Researcher: The target is a putative pterin-4-alpha-carbinolamine dehydratase from Gammaproteobacteria.

Target sequence: MSLSERQCRPCEGGTERLPVERARKLLRQLEDWRMDADGLEIKRTFRIEGFSRVLDFINRLAWLSHRQGHHPDFRVFPGGCVVRYSTHAIGGLSENDFICAARLDRLARD

Starting nanobody, numbered sequentially along the chain: EVQLVESGGGVVQPGGSLRLSCVASRISIRFNSLAWYRQTPGNQRDWLATISNVGERNYADSVKGRFTVSRDNAKNTVYLQMNSLRPEDTALYYCRDFTGSYWGQGTLVTVSS

Co-folded model of the target and the binder:
Amino acid sequence: MSLSERQCRPCEGGTERLPVERARKLLRQLEDWRMDADGLEIKRTFRIEGFSRVLDFINRLAWLSHRQGHHPDFRVFPGGCVVRYSTHAIGGLSENDFICAARLDRLARD
Amino acid sequence: EVQLVESGGGVVQPGGSLRLSCVASRISIRFNSLAWYRQTPGNQRDWLATISNVGERNYADSVKGRFTVSRDNAKNTVYLQMNSLRPEDTALYYCRDFTGSYWGQGTLVTVSS
Repeated sequence: MSLSERQCRPCEGGTERLPVERARKLLRQLEDWRMDADGLEIKRTFRIEGFSRVLDFINRLAWLSHRQGHHPDFRVFPGGCVVRYSTHAIGGLSENDFICAARLDRLARD
Repeated sequence: EVQLVESGGGVVQPGGSLRLSCVASRISIRFNSLAWYRQTPGNQRDWLATISNVGERNYADSVKGRFTVSRDNAKNTVYLQMNSLRPEDTALYYCRDFTGSYWGQGTLVTVSS
């Protein structure tokens, strides 16, 4: 089952941060996402022409986040949006971050 | 312009205690999750604790029961109370704000006899 077809699971007590090696393996299943040097977050910049279309993307991102129960941090600018996934409750990356990134990539192709 | 300043580090004997502070400027912490990390030479930063904007606290297993994170929104400050310190707790301690991925400069904690 591909990442974009998986469902995020709630972060409960005992959720484990991914080791960097496992995070890198998951990262290889994504395009255009980059992981930071410490293995704590993944980031992608979405270039979108037209500010109204940027806001449409943000609304679609909000619906995805709601359905998955997992939210990114993001910065909106007139030419696009920088999206960052991490799992704040564990201070690093979980599988949810990669699942959401893959689903967002699929959503952005639409 | 957003700035996080860690303080409270120093030299302490094993079994001792220290309280670290992280003072934020140019951002109100009341809406943000903040976290503490530490780093030893040659290693990546290790997460220790997160405190959410509503006061929910999470800890790494390595410090659970010894470290307590807290916040004071009026002072725009997050604290890390460290008890029962061990030599392996020697590290540079960082505060992080997730919203813009901001980090402080760190405060050094040395635990030695």

Modeller: All structures and binding effects here are computed predictions, not measurements.

Researcher: The first mutant is Phe98→Asn in the binder's CDR3. The phenylalanine rests against target His88, and its backbone hydrogen-bonds to target Arg84. What happens?

Modeller: It is inferior by the score, so the starting design remains our template. No reliable binding pose emerges. A small amide may be a poor replacement for a ring beside His88.

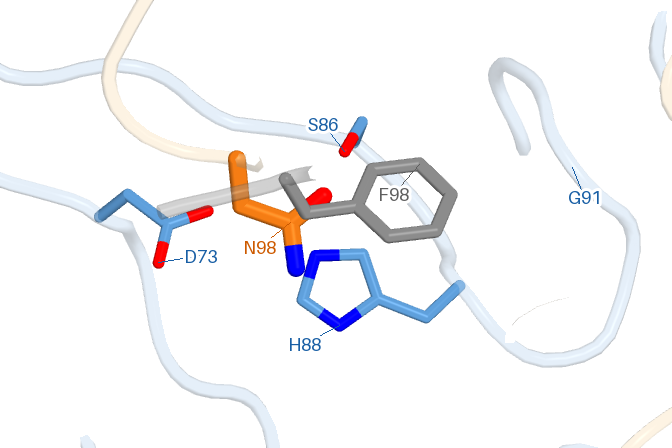
Phe98→Asn near target Asp73, Ser86, His88 and Gly91, with the old side chain gray, the new one orange and target residues blue. These views use one predicted model apiece and draw its polar contacts as dashes; the text counts only contacts that most of the models share.

Researcher: What about Ser33→Gly in CDR1 with Thr50→Leu in CDR2? Ser33 grazes target His88, while Thr50 lies against it and hydrogen-bonds to its backbone.

Modeller: The predicted effect is negative, and the pose is uncertain. Both substitutions remove a hydroxyl near His88, but either could be responsible.

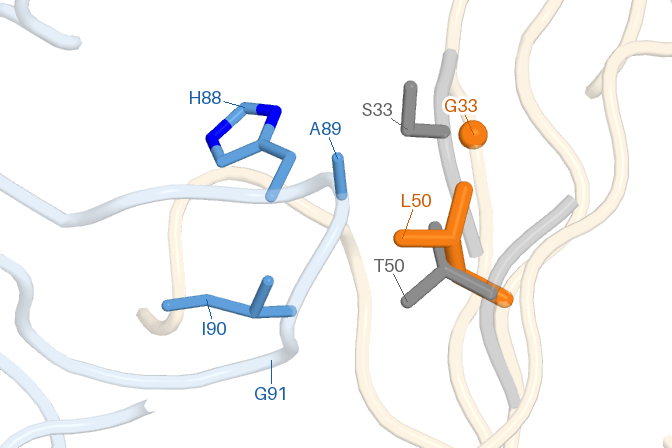
Ser33→Gly and Thr50→Leu laid onto the template's pose, beside target His88, Ala89, Ile90 and Gly91.

Researcher: Suppose both of those larger neighbours of target His88 change together, Thr50→Tyr and Phe98→Thr?

Modeller: The score is about level, and the template stays. Tyr50 touches and hydrogen-bonds to His88, while Thr98 keeps the backbone bond to target Arg84. Binder Tyr37 stops packing against target Gly91, and binder Trp47 leaves target Ala89. The new ring at 50 may compensate for the one removed at 98.

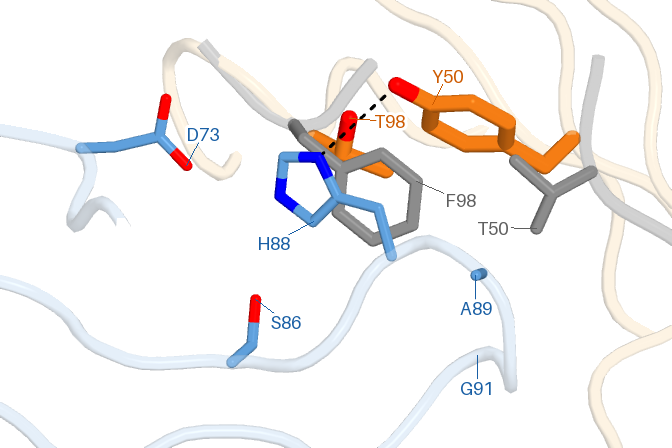
Thr50→Tyr and Phe98→Thr with target Asp73, Ser86, His88, Ala89 and Gly91.

Researcher: Next come Val54→Ser in CDR2 and Gly100→Leu in CDR3. Val54 has no lasting contact, and Gly100 only brushes target Arg84.

Modeller: This mutant is far superior by the score and becomes the template. Ser54 makes no lasting contact either, and Leu100 still only brushes Arg84. The contacts don't explain the gain, and neither substitution can be credited alone.

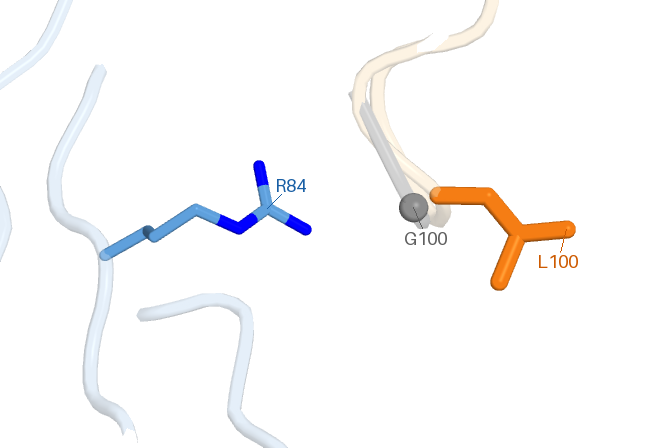
Gly100→Leu beside target Arg84.

Researcher: Arg96 in CDR3 forms a salt bridge with target Glu41, but also sits near the positive charge of target Arg84. How does Arg96→Ile fare?

Modeller: The predicted effect is strongly negative. Isoleucine just reaches target Leu40, and binder Gln44 no longer packs against target Asp38. The salt bridge is probably worth much more than any relief from repulsion.

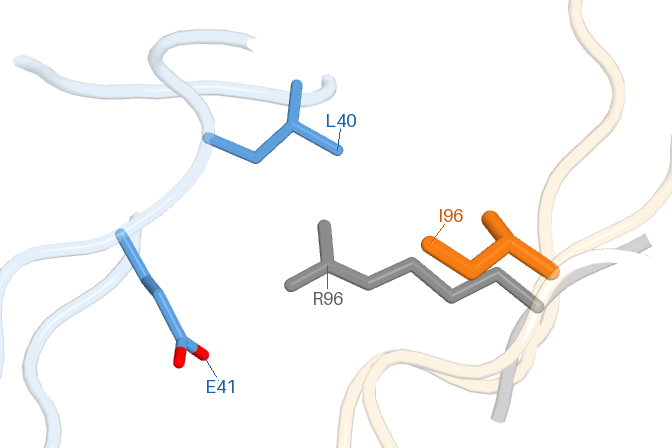
Arg96→Ile with target Leu40 and Glu41.

Researcher: And Leu100→Arg, where the leucine has only a glancing contact with target Arg84?

Modeller: The score is essentially unchanged, so leucine stays. Arginine makes the same marginal contact, which suggests that this position doesn't specifically need a hydrophobic side chain.

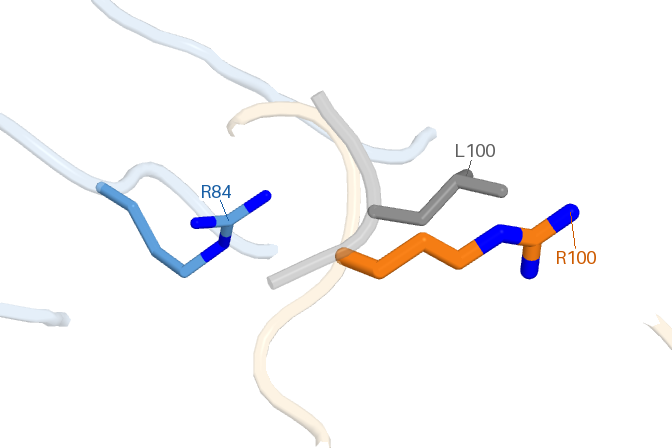
Leu100→Arg next to target Arg84.

Researcher: What does Phe98→Glu do to the position that leans on target His88 and bonds through its backbone to target Arg84?

Modeller: It is far inferior by the score, with no dependable pose. Glutamate removes the ring and may bring a charge into a spot that cannot accommodate it.

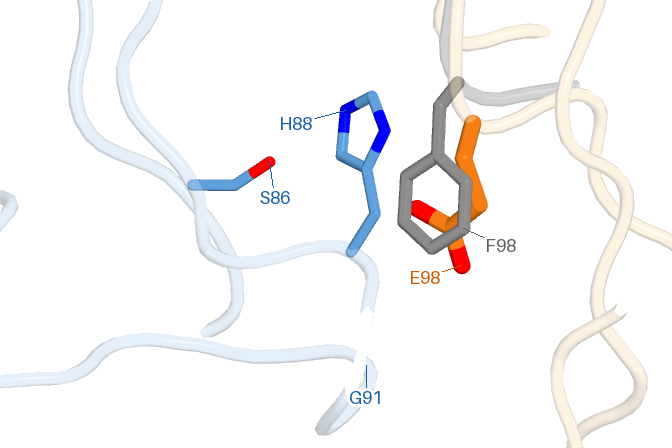
Phe98→Glu laid onto the template's pose, near target Ser86, His88 and Gly91.

Researcher: Ser101 in CDR3 lies against target Arg84. What about Ser101→Asn?

Modeller: The predicted effect is neutral, and serine is retained. Asparagine keeps that contact and adds a hydrogen bond to target Glu41. Such a bond may only repay the cost of displacing water from the polar groups.

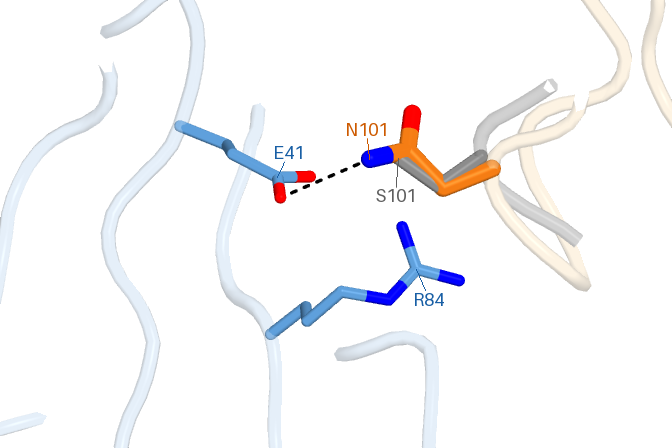
Ser101→Asn with target Glu41 and Arg84.

Researcher: Now take Arg96→Asn with Leu100→Gln. The arginine pairs with target Glu41, and the leucine skims target Arg84.

Modeller: That mutant is inferior by the score. Gln100 gains a backbone hydrogen bond to Arg84, but Asn96 has no persistent partner. Given the isoleucine result, the missing salt bridge is the likelier cause.

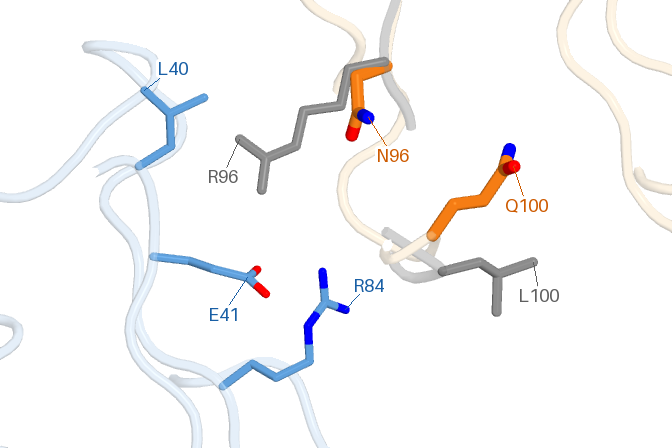
Arg96→Asn and Leu100→Gln with target Leu40, Glu41 and Arg84.

Researcher: How about Arg96→Pro and Ser101→Thr, replacing the residues that meet target Glu41 and Arg84, respectively?

Modeller: The predicted effect is large and negative, and the binder cannot be placed reliably. Proline cannot form the salt bridge and may distort the base of CDR3, though threonine's share is unknown.

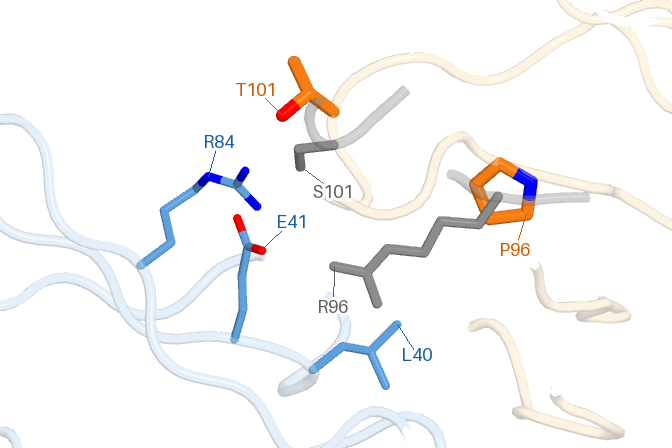
Arg96→Pro and Ser101→Thr laid onto the template's pose, near target Leu40, Glu41 and Arg84.

Researcher: Leu34 in CDR1 has no regular contact with the target. What comes of Leu34→Val?

Modeller: The predicted effect is positive, and Val34 joins the template. It also stays out of contact, but the backbone hydrogen bond to target Arg84 shifts from binder Thr99 to Leu100. This position usually faces the nanobody's core, so a smaller side chain may let CDR3 settle differently.

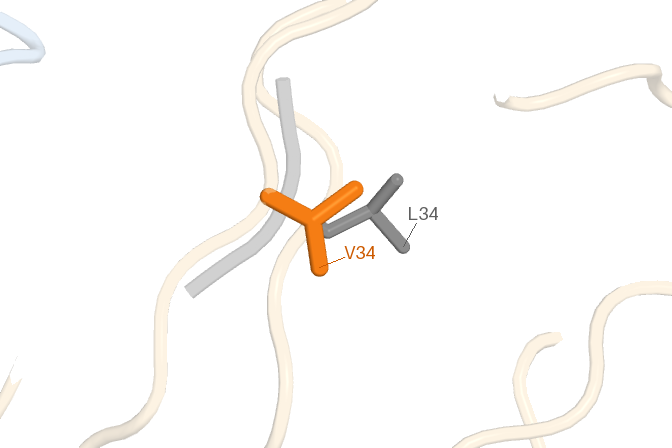
Leu34→Val, with no target residue close enough to be drawn.

Researcher: Thr99 in CDR3 now only grazes target Asp73 and Arg84. What about Thr99→Gln?

Modeller: By the score, it is inferior. Gln99 takes over the backbone bond to Arg84, and Leu100 loses it, possibly undoing the loop arrangement that came with Val34.

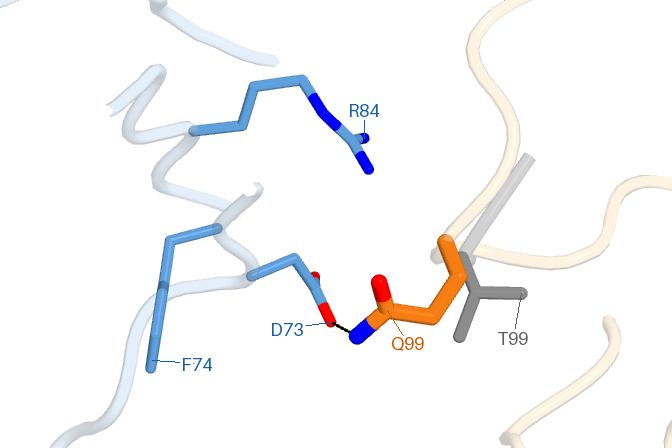
Thr99→Gln with target Asp73, Phe74 and Arg84.

Researcher: And the shorter amide, Thr99→Asn, at that same loose contact with target Asp73 and Arg84?

Modeller: Here too the predicted effect is negative. The bond to Arg84 again moves from residue 100 to 99. Threonine's branching next to the backbone may support a loop shape that neither amide holds.

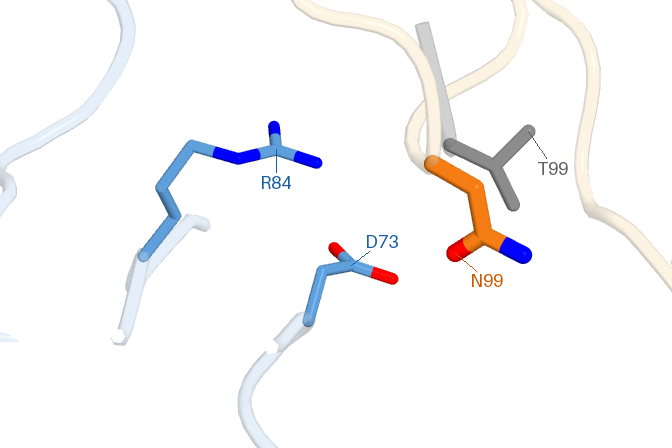
Thr99→Asn with target Asp73 and Arg84.

Researcher: What of Thr50→Ile alone? The threonine touches target His88 and hydrogen-bonds to its backbone.

Modeller: The mutant is far inferior by the score. Isoleucine still touches His88 but cannot make that bond. Binder Ser33 trades packing for a hydrogen bond to His88, and Phe98 loses its bond to target Arg84 while meeting target Ser86 and Thr87. Binder Tyr37 also stops packing against target Gly91. A hydroxyl at 50 seems to help align this region, consistent with tyrosine being tolerated in its paired mutant.

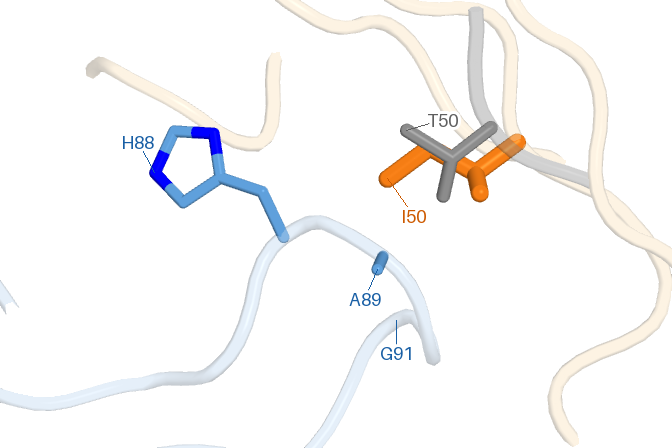
Thr50→Ile with target His88, Ala89 and Gly91.

Researcher: In the template, Ser33 rests against target His88. How does Ser33→Asp do?

Modeller: It is superior by the score and is carried forward. Aspartate keeps the contact and adds a hydrogen bond to His88. A carboxylate is a good acceptor for a histidine NH, which plausibly explains the gain.

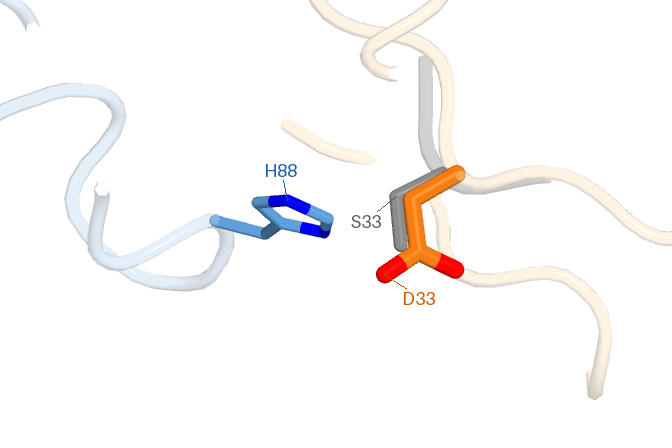
Ser33→Asp beside target His88.

Researcher: Asn58 in CDR2 sits against target Ala89. What about Asn58→Arg?

Modeller: The score hardly moves, so asparagine stays. Arginine touches the same alanine, and its charge apparently finds no useful partner.

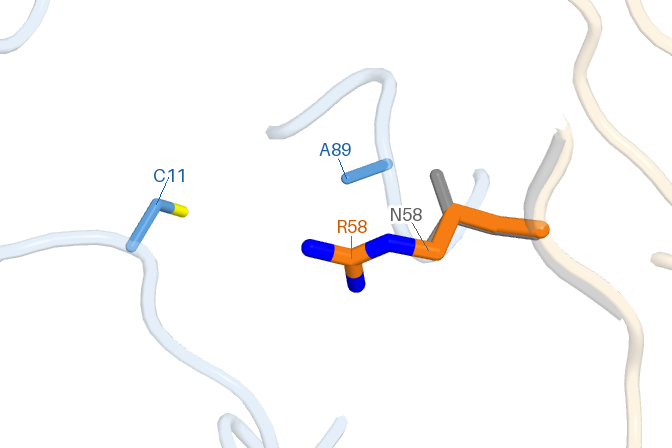
Asn58→Arg with target Cys11 and Ala89.

Researcher: Then Asp33→Ser together with Asn58→Asp? Asp33 hydrogen-bonds to target His88, and Asn58 contacts target Ala89.

Modeller: The predicted effect is sharply negative. Both new residues still touch their partners, but the hydrogen bond from 33 is gone. That reverses the earlier gain, and the size of the drop hints that an acid at 58 adds a cost of its own.

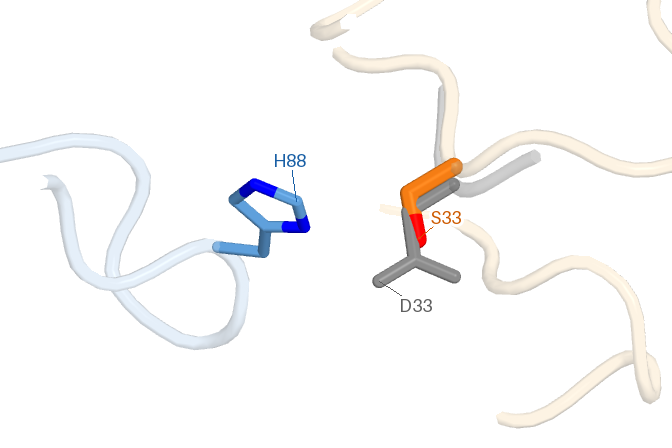
Asp33→Ser beside target His88.

Researcher: What happens with Phe98→Trp, enlarging the ring against target His88 at the position whose backbone bonds to target Arg84?

Modeller: It is far inferior by the score. Tryptophan keeps both interactions and also reaches target Leu40, Ser86, Gly91 and Gly92. Binder Thr99 gains a backbone bond to Arg84, and Ser101 bonds to target Glu41. In the framework, however, Gln44 loses its hold on target Ala37 and Asp38, and Arg45 loses its backbone bond to Asp38. The bulkier ring may tilt the binder away from that edge.

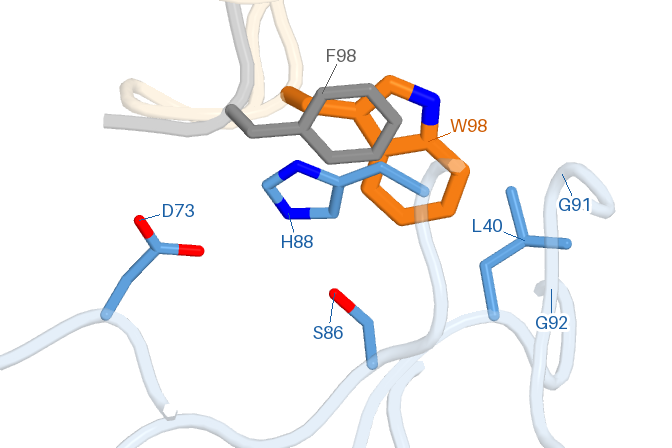
Phe98→Trp with target Leu40, Asp73, Ser86, His88, Gly91 and Gly92.

Researcher: Which design is best overall?

Modeller: The template carrying Ser33→Asp, Leu34→Val, Val54→Ser and Gly100→Leu. It is far superior to the start by the score, and its interface is predicted with confidence.

Final sequence: EVQLVESGGGVVQPGGSLRLSCVASRISIRFNDVAWYRQTPGNQRDWLATISNSGERNYADSVKGRFTVSRDNAKNTVYLQMNSLRPEDTALYYCRDFTLSYWGQGTLVTVSS

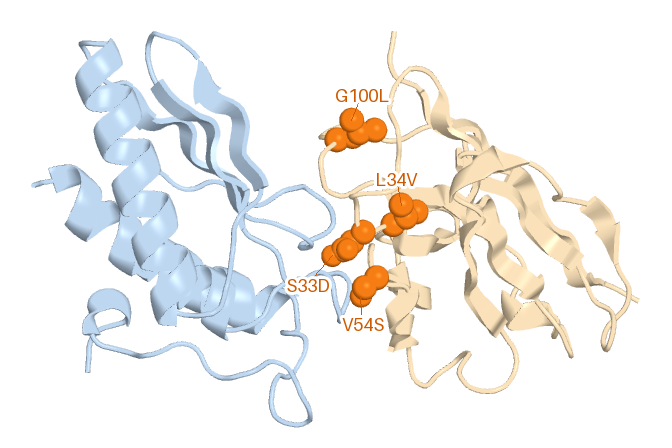
The whole final complex, with the target pale blue, the binder pale orange and side chains that differ from the start as orange spheres.

Researcher: So what does this target want from a binder?

Modeller: The predictions favor surrounding target His88 with an aspartate at binder position 33, a threonine at 50 that bonds to its backbone, and a phenylalanine at 98. They favor Arg96 opposite target Glu41, and a CDR3 with Thr99 that offers target Arg84 backbone bonds from 98 and 100. Val34 helps without touching the target, while Ser54 and Leu100 are supported only as a pair.

The framework carries the rest of the modelled interface, although it was never varied. Binder Gln44 and Arg45 hold target Ala37 and Asp38, and the aromatic Tyr37, Trp47 and Trp103 cover target Leu40 and Ala89 through Gly91.

The predictions argue against removing Arg96, putting a purely hydrophobic residue at 50, an amide at 99, or asparagine, glutamate or tryptophan at 98, and possibly against an acid at 58. Arginine at 58 or 100 and asparagine at 101 are tolerated without benefit. Extra contacts are not expected to help when they come at the expense of the existing anchors.